How does a small protein hold on to a surface crowded with arginines? This site, on a plasmid stabilization system protein from Gemmata, sets long, positively charged side chains beside histidines, aromatic rings and a few aliphatic groups. A binder must make up for the water it strips from every polar group it covers.

Target sequence: MAEIEFHPRAIEEARHARRRYALVSQRLTARFMNELDAGVAAIGASPTQFSPHQHGTRYYRLPNFPYLLVYFESAPNTVLLLAVMHTNRRPGYWRRRLP

Starting minibinder, 94 residues: MNVEFDPEALYEAMQRQRALAQEADTPDAANAAPGVEVTNTADEGDKAEIIDGGLLEPNERPIILLRLADGSVAVILLTLEDGKPSSELLEVEQ

A model of the two together, with the target as the first chain:
């Protein structure tokens, strides 16, 4: 199980999404947070199981929400989660978050 | 309230919302695109506004959030099947 670290801007993106869904309902918010947590757990369990994308990163798609978890293996057994990316965002806006 | 939307109209509206979001190039624009509306075919002429949704890719089944005329929110699952969009109303939140 890899350790998961979050880029500060990815934390901000997750909180923004949570606040938006909270304006709709507590139930929808819980579903989003459950899928986000499941995605983080899946990444930690097998960091290389999802296909590579741009710039050495990989991503995990939430099954029912328009968000991607963009990450890369920053060290052995450590993952940095770069973005909680809405799928309508321009691809690669998170590139400046790479070390 | 009766809720029904043409899935092809939803798909086209989602594509328009994405185009507007990318043109604005801001984080907040990704979730909202002023003026992107769809017609609730169950209540003739009523408009609903897309307030969240995403791309339809193979194996994606995004939830679409629509603000209805009475202020409530419809939660809709949009799916591509053989290249054709289909939709299912999951719930209406007051």
């Amino acid at each position: 199980m890899a350790e998961i670290e979050f880029h500060p801007r990815a934390i901000e993106e997750a909180r923004h999404a949570r606040r938006r869904y909270a304006l709709v309902s507590q139930r929808l918010t819980a579903r989003f947070m459950n899928e986000l947590d499941a995605g983080v757990a899946a990444i930690g369990a097998s960091p290389t199981q999802f296909s590579p994308h741009q710039h050495g990163t990989r991503y995990y798609r939430l099954p029912n929400f328009p968000y991607l978890l963009v990450y890369f293996e920053s060290a052995p057994n450590t993952v940095l989660l770069l973005a909680v990316m809405h799928t309508n965002r321009r691809p690669g806006y998170w590139r400046r978050r790479l070390p | 309230m009766n809720v029904e939307f043409d899935p092809e109209a939803l798909y086209e509206a989602m594509q328009r919302q994405r185009a507007l979001a990318q043109e604005a190039d801001t984080p907040d624009a990704a979730n909202a695109a002023p003026g992107v509306e769809v017609t609730n075919t169950a209540d003739e002429g009523d408009k609903a506004e897309i307030i969240d949704g995403g791309l339809l890719e193979p194996n994606e089944r995004p939830i679409i959030l629509l603000r209805l005329a009475d202020g409530s929110v419809a939660v809709i699952l949009l799916t591509l099947e053989d290249g054709k969009p289909s939709s299912e109303l999951l719930e209406v939140e007051q």

All structures and binding changes here are computational predictions, not experimental observations. Each trial makes replacements in the binder and is compared with the parent sequence, the best design up to that point.

## Trial 1: Charge and strand packing

Binder Glu60 forms a salt bridge with target Arg61, Ile63 lies against target Asn64 and Phe65, and Val73 meets target Val24. Would p.Glu60Lys/p.Ile63Val/p.Val73Thr be worth keeping?

Prediction: No, binding declines sharply. No reliable pose emerges, but charge repulsion and reduced hydrophobic packing are plausible causes.

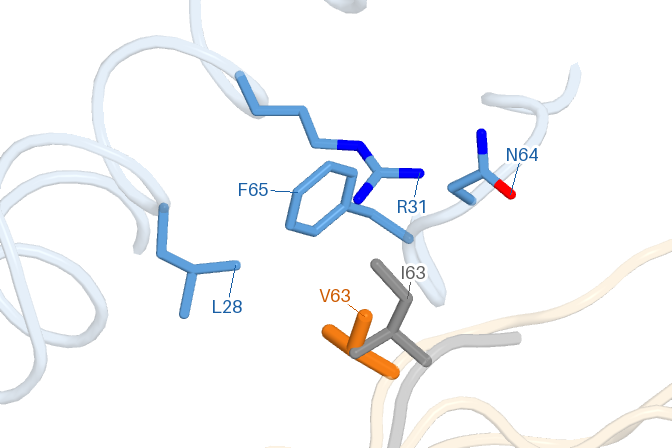
Replacement p.Ile63Val, old side chain gray and new orange, with target Leu28, Arg31, Asn64 and Phe65 in blue. The close-ups each come from a single predicted structure, whose polar contacts are dashed; only those that persist from model to model count as bonds in the text.

## Trial 2: Hydrogen-bonding side chains

Binder Asn31 hydrogen-bonds to target Arg20 and His86, and Asp52 to target Tyr21 and His86. Binder Arg61 grazes target Pro63 and Asn64, while Leu65 rests on target Tyr21 and Leu28. How does p.Asn31Glu/p.Asp52Leu/p.Arg61His/p.Leu65Met change affinity?

Prediction: It probably lowers it. The binder's placement becomes uncertain. Leucine cannot reproduce aspartate's hydrogen bonds, which may contribute.

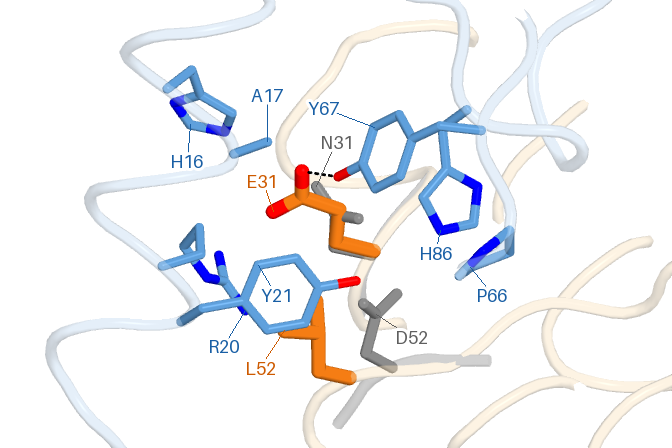
Replacements p.Asn31Glu/p.Asp52Leu with target Arg20, Tyr21 and His86.

## Trial 3: Polarity across the strands

Binder Leu65 covers target Tyr21 and Leu28, Leu77 brushes target Asn64, and Glu91 pairs with target Arg27. Is p.Leu65Gln/p.Leu77Asp/p.Glu91Phe beneficial, detrimental or neutral?

Prediction: Detrimental. Without a dependable pose, we can only infer a cost from making two strand leucines polar and removing a salt-bridging acid.

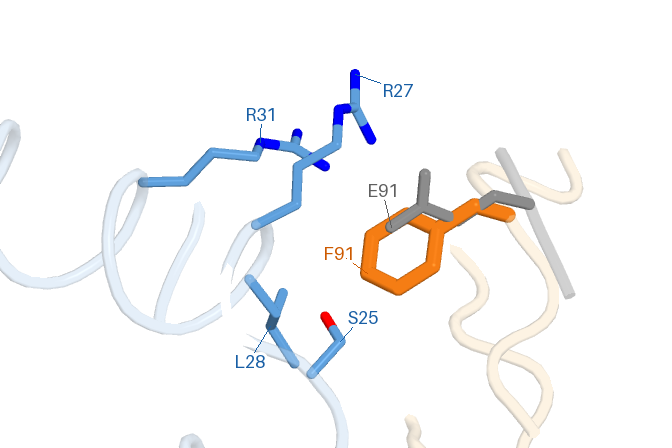
Replacement p.Glu91Phe, overlaid on the parent's pose, with target Ser25, Arg27, Leu28 and Arg31.

## Trial 4: A helix glutamate

Binder Glu23, in the first helix, only just reaches target Arg90. Does p.Glu23Ala make the binder less sticky?

Prediction: No, about equally sticky. Alanine keeps the same faint contact, suggesting that the carboxylate adds little. The parent sequence stays unchanged.

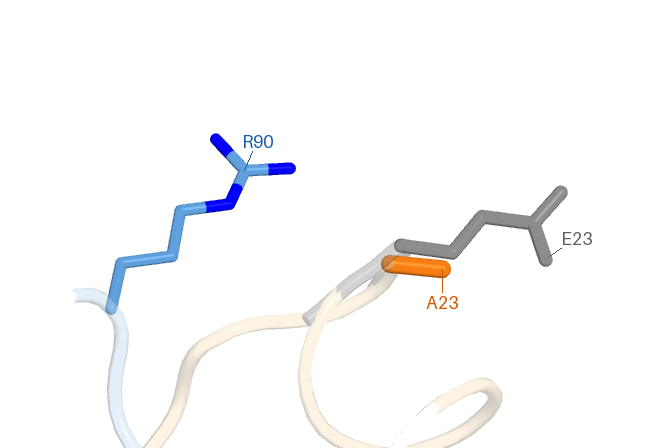
Replacement p.Glu23Ala with target Arg90.

## Trial 5: Loop acids

Binder Asp25 and Glu60 form salt bridges with target Arg90 and Arg61, respectively. Binder Asp28 skims target His16, and Gly53 has a backbone hydrogen bond to target Asn88. A quick check on p.Asp25Glu/p.Asp28Ser/p.Gly53Ser/p.Glu60Gln: gain, loss or wash?

Prediction: A wash, so it is not carried forward. Ser53 keeps the backbone bond, but the pose shifts and both salt bridges disappear. New contacts, including binder Ile51 on target Val24 and binder Asp52 on target Pro66, may compensate.

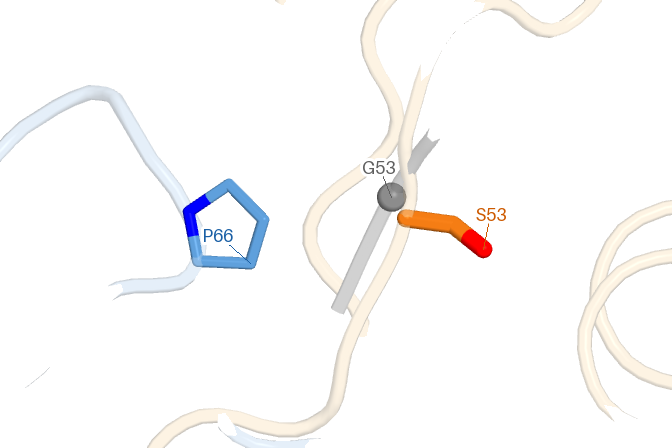
Replacement p.Gly53Ser with target Pro66.

## Trial 6: Facing the target loop

Binder Pro27 leans on target Arg89, and Asp52 bonds to target Tyr21 and His86. Binder Gly53 and Leu55 make backbone hydrogen bonds to target Asn88 and Thr87. Can p.Pro27Glu/p.Asp52Val/p.Gly53Ser/p.Leu55Glu be regarded as beneficial?

Prediction: No, it is strongly detrimental. No convincing pose remains. Since Ser53 is tolerated in trial 5, the loss of Asp52's hydrogen bonds is a likelier suspect.

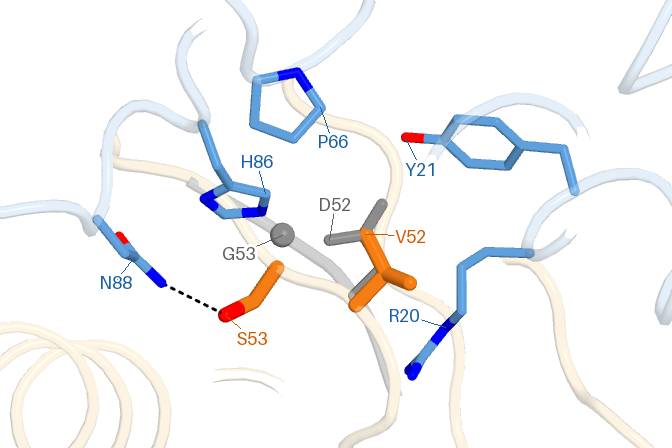
Replacements p.Asp52Val/p.Gly53Ser with target Tyr21, His86 and Asn88.

## Trial 7: Added hydrophobic surface

Binder Asp52 and Gly53 supply bonds to target Tyr21, His86 and Asn88, while binder Glu93 lies on target Val24 and Ser25. If p.Asp52Leu/p.Gly53Leu/p.Glu93Phe were adopted, would it be worth keeping?

Prediction: No, binding falls steeply. The complex has no trustworthy geometry; perhaps two adjacent leucines crowd a spot that calls for hydrogen bonds.

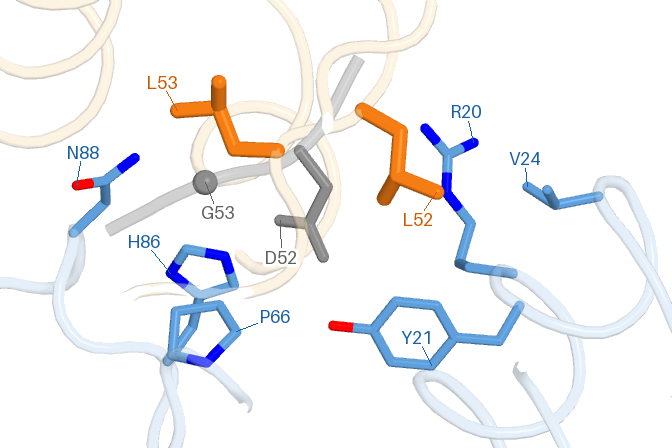
Replacements p.Asp52Leu/p.Gly53Leu with target Arg20, Tyr21, His86 and Asn88.

## Trial 8: First helix and second strand

Binder Arg18 contacts target Asn88, Gln22 contacts target Arg90, and Asp52 links target Tyr21 and His86. What does p.Arg18Ile/p.Gln22Glu/p.Asp52Trp do to affinity?

Prediction: It probably lowers it greatly. The binder cannot be placed with confidence. Tryptophan may fit the aspartate's polar niche poorly, though the helix replacements could also matter.

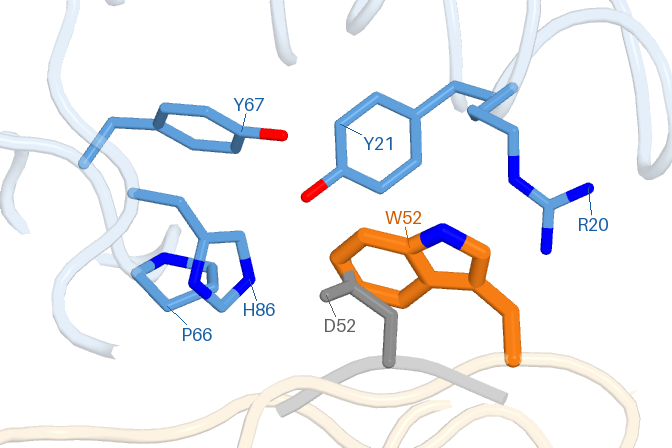
Replacement p.Asp52Trp with target Tyr21, Pro66, Tyr67 and His86.

## Trial 9: A ring at position 52

Binder Thr26 grazes target Arg89, Ala30 sits on target His86 and Arg89, and Asp52 bonds to target Tyr21 and His86. Which label fits p.Thr26Glu/p.Ala30Thr/p.Asp52Phe: beneficial, detrimental or neutral?

Prediction: Detrimental. Glu26 gains a backbone bond to target Arg89, but Thr30 makes only glancing contacts. Phe52 nestles among target Arg20, Tyr21, Tyr67 and His86 without the former hydrogen bonds. Added packing apparently does not repay what is lost.

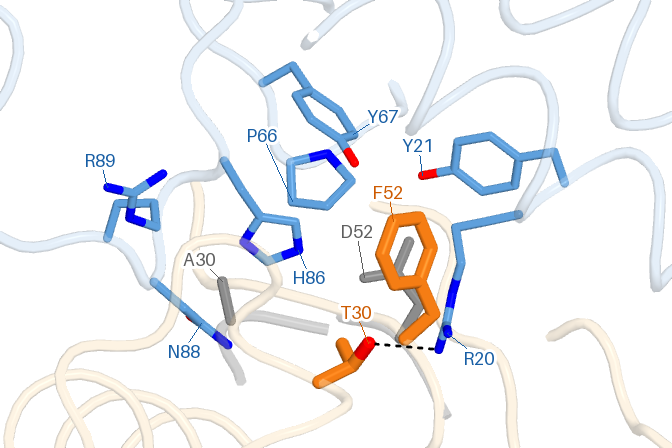
Replacements p.Ala30Thr/p.Asp52Phe with target Arg20, Tyr21, Tyr67, His86 and Arg89.

## Trial 10: Charge and shape

Binder Asp25 pairs with target Arg90, and Gly54 lightly touches target Pro66, Thr87 and Asn88. Binder Ile63 bonds backbone to backbone with target Asn64 and lies against target Phe65. Does p.Asp25Arg/p.Gly54His/p.Ile63Met make the binder less sticky?

Prediction: Yes, less sticky. No clear pose shows why, but arginine facing arginine, or a ring replacing a loop glycine, could be costly.

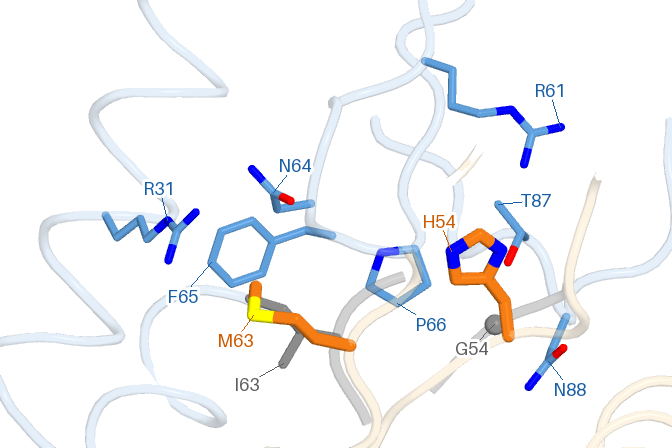
Replacements p.Gly54His/p.Ile63Met with target Asn64, Phe65, Pro66 and Thr87.

## Trial 11: A ring at position 30

Binder Glu23 brushes target Arg90, Pro27 rests on target Arg89, Ala30 meets target His86 and Arg89, and Leu55 has a backbone bond to target Thr87. Is p.Glu23Lys/p.Pro27Glu/p.Ala30Phe/p.Leu55Glu a gain, a loss or a wash?

Prediction: A gain, and all four replacements enter the parent sequence. Phe30 spreads over target His86, Asn88 and Arg89, Lys23 adds a backbone bond to target Arg90, and Glu55 retains the one to target Thr87. These contacts may outweigh Glu27's approach to the like-charged target Glu13, but no single replacement can take the credit.

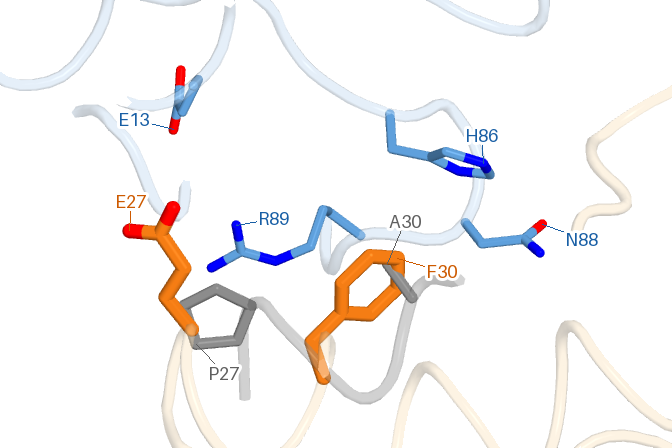
Replacements p.Pro27Glu/p.Ala30Phe, the earlier binder overlaid on the variant's pose, with target Glu13, His86, Asn88 and Arg89.

## Trial 12: A strand proline

Binder Pro62, in the third strand, scarcely contacts target Asn64. Can p.Pro62Thr be regarded as beneficial for engaging the target?

Prediction: Yes, strongly beneficial, and it joins the parent sequence. Thr62 itself only skims target Arg61, Asn64, Phe65 and Pro66. However, binder Arg61 now bonds through its backbone to target Arg61 and through its side chain to target Asn64, and binder Gly53 regains a bond to target Asn88 lost in trial 11. Binder Ile63 gives up some packing. Proline restricts backbone angles and lacks an amide hydrogen, so replacing it plausibly lets the strand align better.

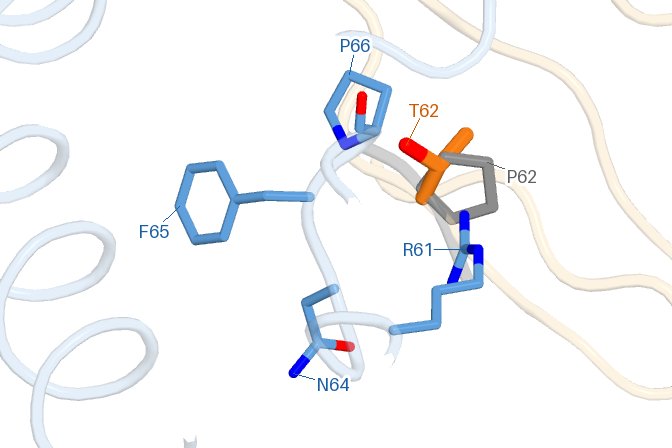
Replacement p.Pro62Thr with target Arg61, Asn64, Phe65 and Pro66.

## Trial 13: Redistributing charge

Binder Glu27 now pairs with target Arg9 while staying near target Glu13, and Phe30 covers target His86, Asn88 and Arg89. Binder Ile51 has a backbone bond to target Arg20, and Leu77 grazes target Asn64. Would p.Glu27Lys/p.Phe30Tyr/p.Ile51Met/p.Leu77Glu be worth adopting?

Prediction: No, binding declines sharply. Tyr30 adds a hydrogen bond to target His86, Met51 keeps the backbone bond, and Glu77 pairs with target Arg31. Yet Lys27 finds no stable partner, and binder Arg61 loses its bond to target Asn64. Those losses, or the cost of a charge replacing a strand leucine, may dominate.

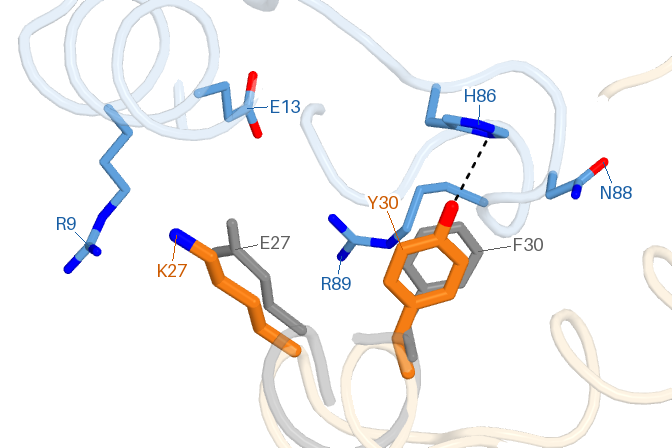
Replacements p.Glu27Lys/p.Phe30Tyr with target Arg9, Glu13 and His86.

## Trial 14: A shorter acid

Binder Glu44 sits in a loop with no lasting target contact. How does p.Glu44Asp change affinity?

Prediction: It probably leaves it about unchanged, and the parent sequence keeps Glu44. Aspartate preserves the charge and likewise finds no partner, which presumably explains the indifference.

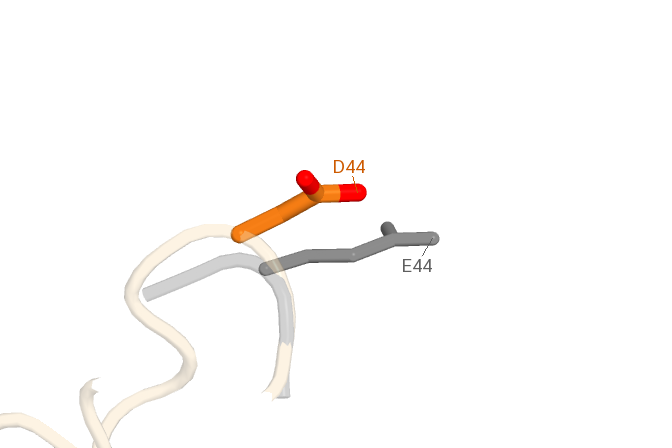
Replacement p.Glu44Asp, with no target residue close enough to draw.

## Trial 15: Moving leucines

Binder Gln17 and Leu56 brush target Asn88 and Arg61, respectively. Binder Phe30 lies across target His86, Asn88 and Arg89, and Glu93 against target Val24 and Ser25. Choose a label for p.Gln17Ser/p.Phe30Leu/p.Leu56Lys/p.Glu93Leu: beneficial, detrimental or neutral?

Prediction: Severely detrimental. The pose shifts, Ser17 and Lys56 disengage, Leu30 holds only target Arg89, and Leu93 merely grazes target Leu28 and Arg31. Binder Gln22 and Lys23 lose their bonds to target Arg90, so a looser hold on that loop is a likely contributor.

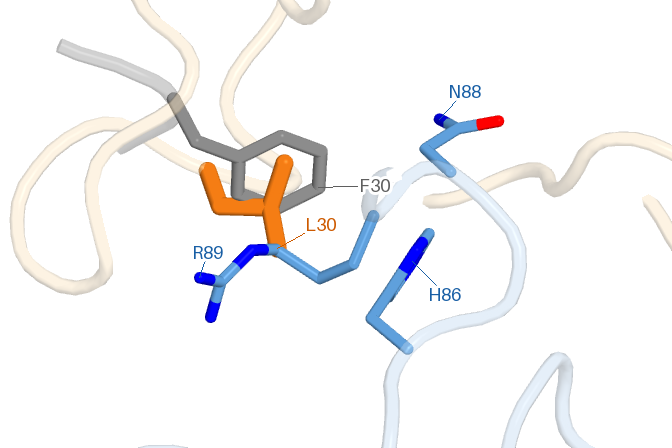
Replacement p.Phe30Leu with target His86, Asn88 and Arg89.

## Trial 16: Hydroxyl, amide and ring

Binder Phe30 still covers target His86, Asn88 and Arg89, Val73 meets target Val24, and Leu77 skims target Asn64. With p.Phe30Tyr/p.Val73Gln/p.Leu77Phe, is the binder less sticky?

Prediction: Yes, less sticky. Tyr30 bonds to target His86 and Phe77 settles against target Asn64, but Gln73 hardly reaches target Val24. Binder Ile51 and Asp52 lose bonds to target Arg20 and Tyr21, suggesting that the new contacts come at the expense of more useful ones.

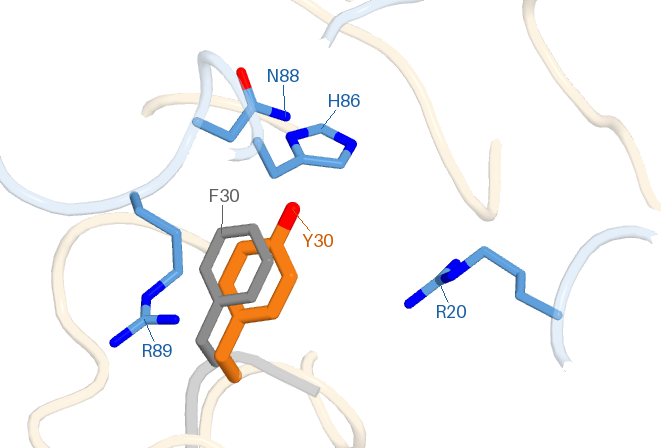
Replacement p.Phe30Tyr with target Arg20, His86, Asn88 and Arg89.

## Trial 17: Peripheral loop positions

Binder Ala29 and Glu57 have no persistent target contact, and Leu56 only brushes target Arg61. A quick check on p.Ala29Ser/p.Leu56Ile/p.Glu57Gly: gain, loss or wash?

Prediction: A gain, and all three are kept. Ser29 makes a backbone bond to target Arg89, while Ile56 stays marginal and Gly57 unengaged. Binder Gln22 and Asp25 close in on target Arg89, although Asp25 loses its salt bridge to target Arg90 and binder Phe30 leaves target His86 and Asn88. A loop rearrangement may explain the benefit, but the individual contributions cannot be separated.

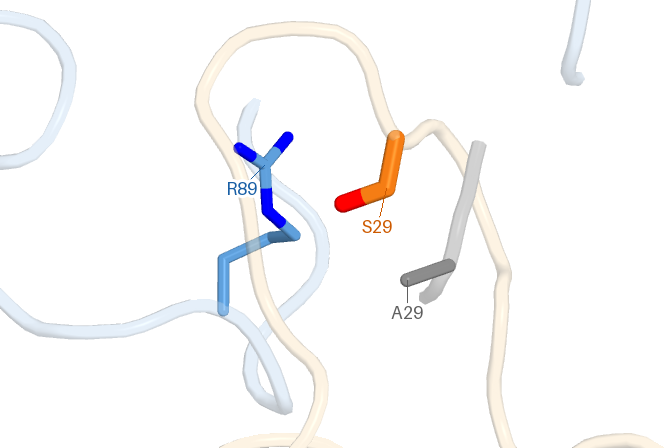
Replacement p.Ala29Ser, the earlier binder overlaid on the variant's pose, with target Arg89.

## What does this target want?

The best design combines trials 11, 12 and 17. It is predicted to bind far better than the start, with a confidently modelled interface.

Final sequence: MNVEFDPEALYEAMQRQRALAQKADTEDSFNAAPGVEVTNTADEGDKAEIIDGGEIGPNERTIILLRLADGSVAVILLTLEDGKPSSELLEVEQ

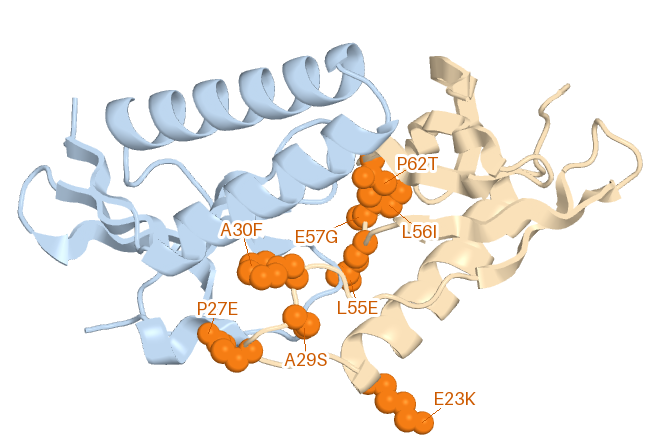
The whole final complex, target pale blue and binder pale orange, with side chains that differ from the start as orange spheres.

The predictions favor a polar, partly acidic helix and loop facing the target's arginines. Binder Gln22, Asp25, Thr26 and Ser29 gather around target Arg89, and binder Asp28 pairs with target Arg9. Phenylalanine is favored at binder position 30, where it ends up against target Glu12, Glu13 and His16. Variants carrying tyrosine or leucine there fare worse, always alongside other replacements.

At binder position 52 they favor aspartate, a short acid that finally pairs with target Arg20 and bonds to target His86, followed by a small residue at 53. Every variant with a hydrophobic residue at 52 is predicted to bind worse, though none isolates that change. The clearest single lesson is threonine over proline at binder position 62, between residues that hydrogen-bond to target Arg61 and Asn64.

The predictions also favor aliphatic side chains at binder Ile63, Leu65, Val73 and Val75, covering target Tyr21, Val24, Leu28 and Phe65, flanked by binder Glu60 and Glu91 pairing with target Arg61 and Arg27. On the evidence of combined replacements, they argue against making that patch polar, putting bulk at binder positions 53 and 54, or turning the acids at 25, 27 and 60 into bases.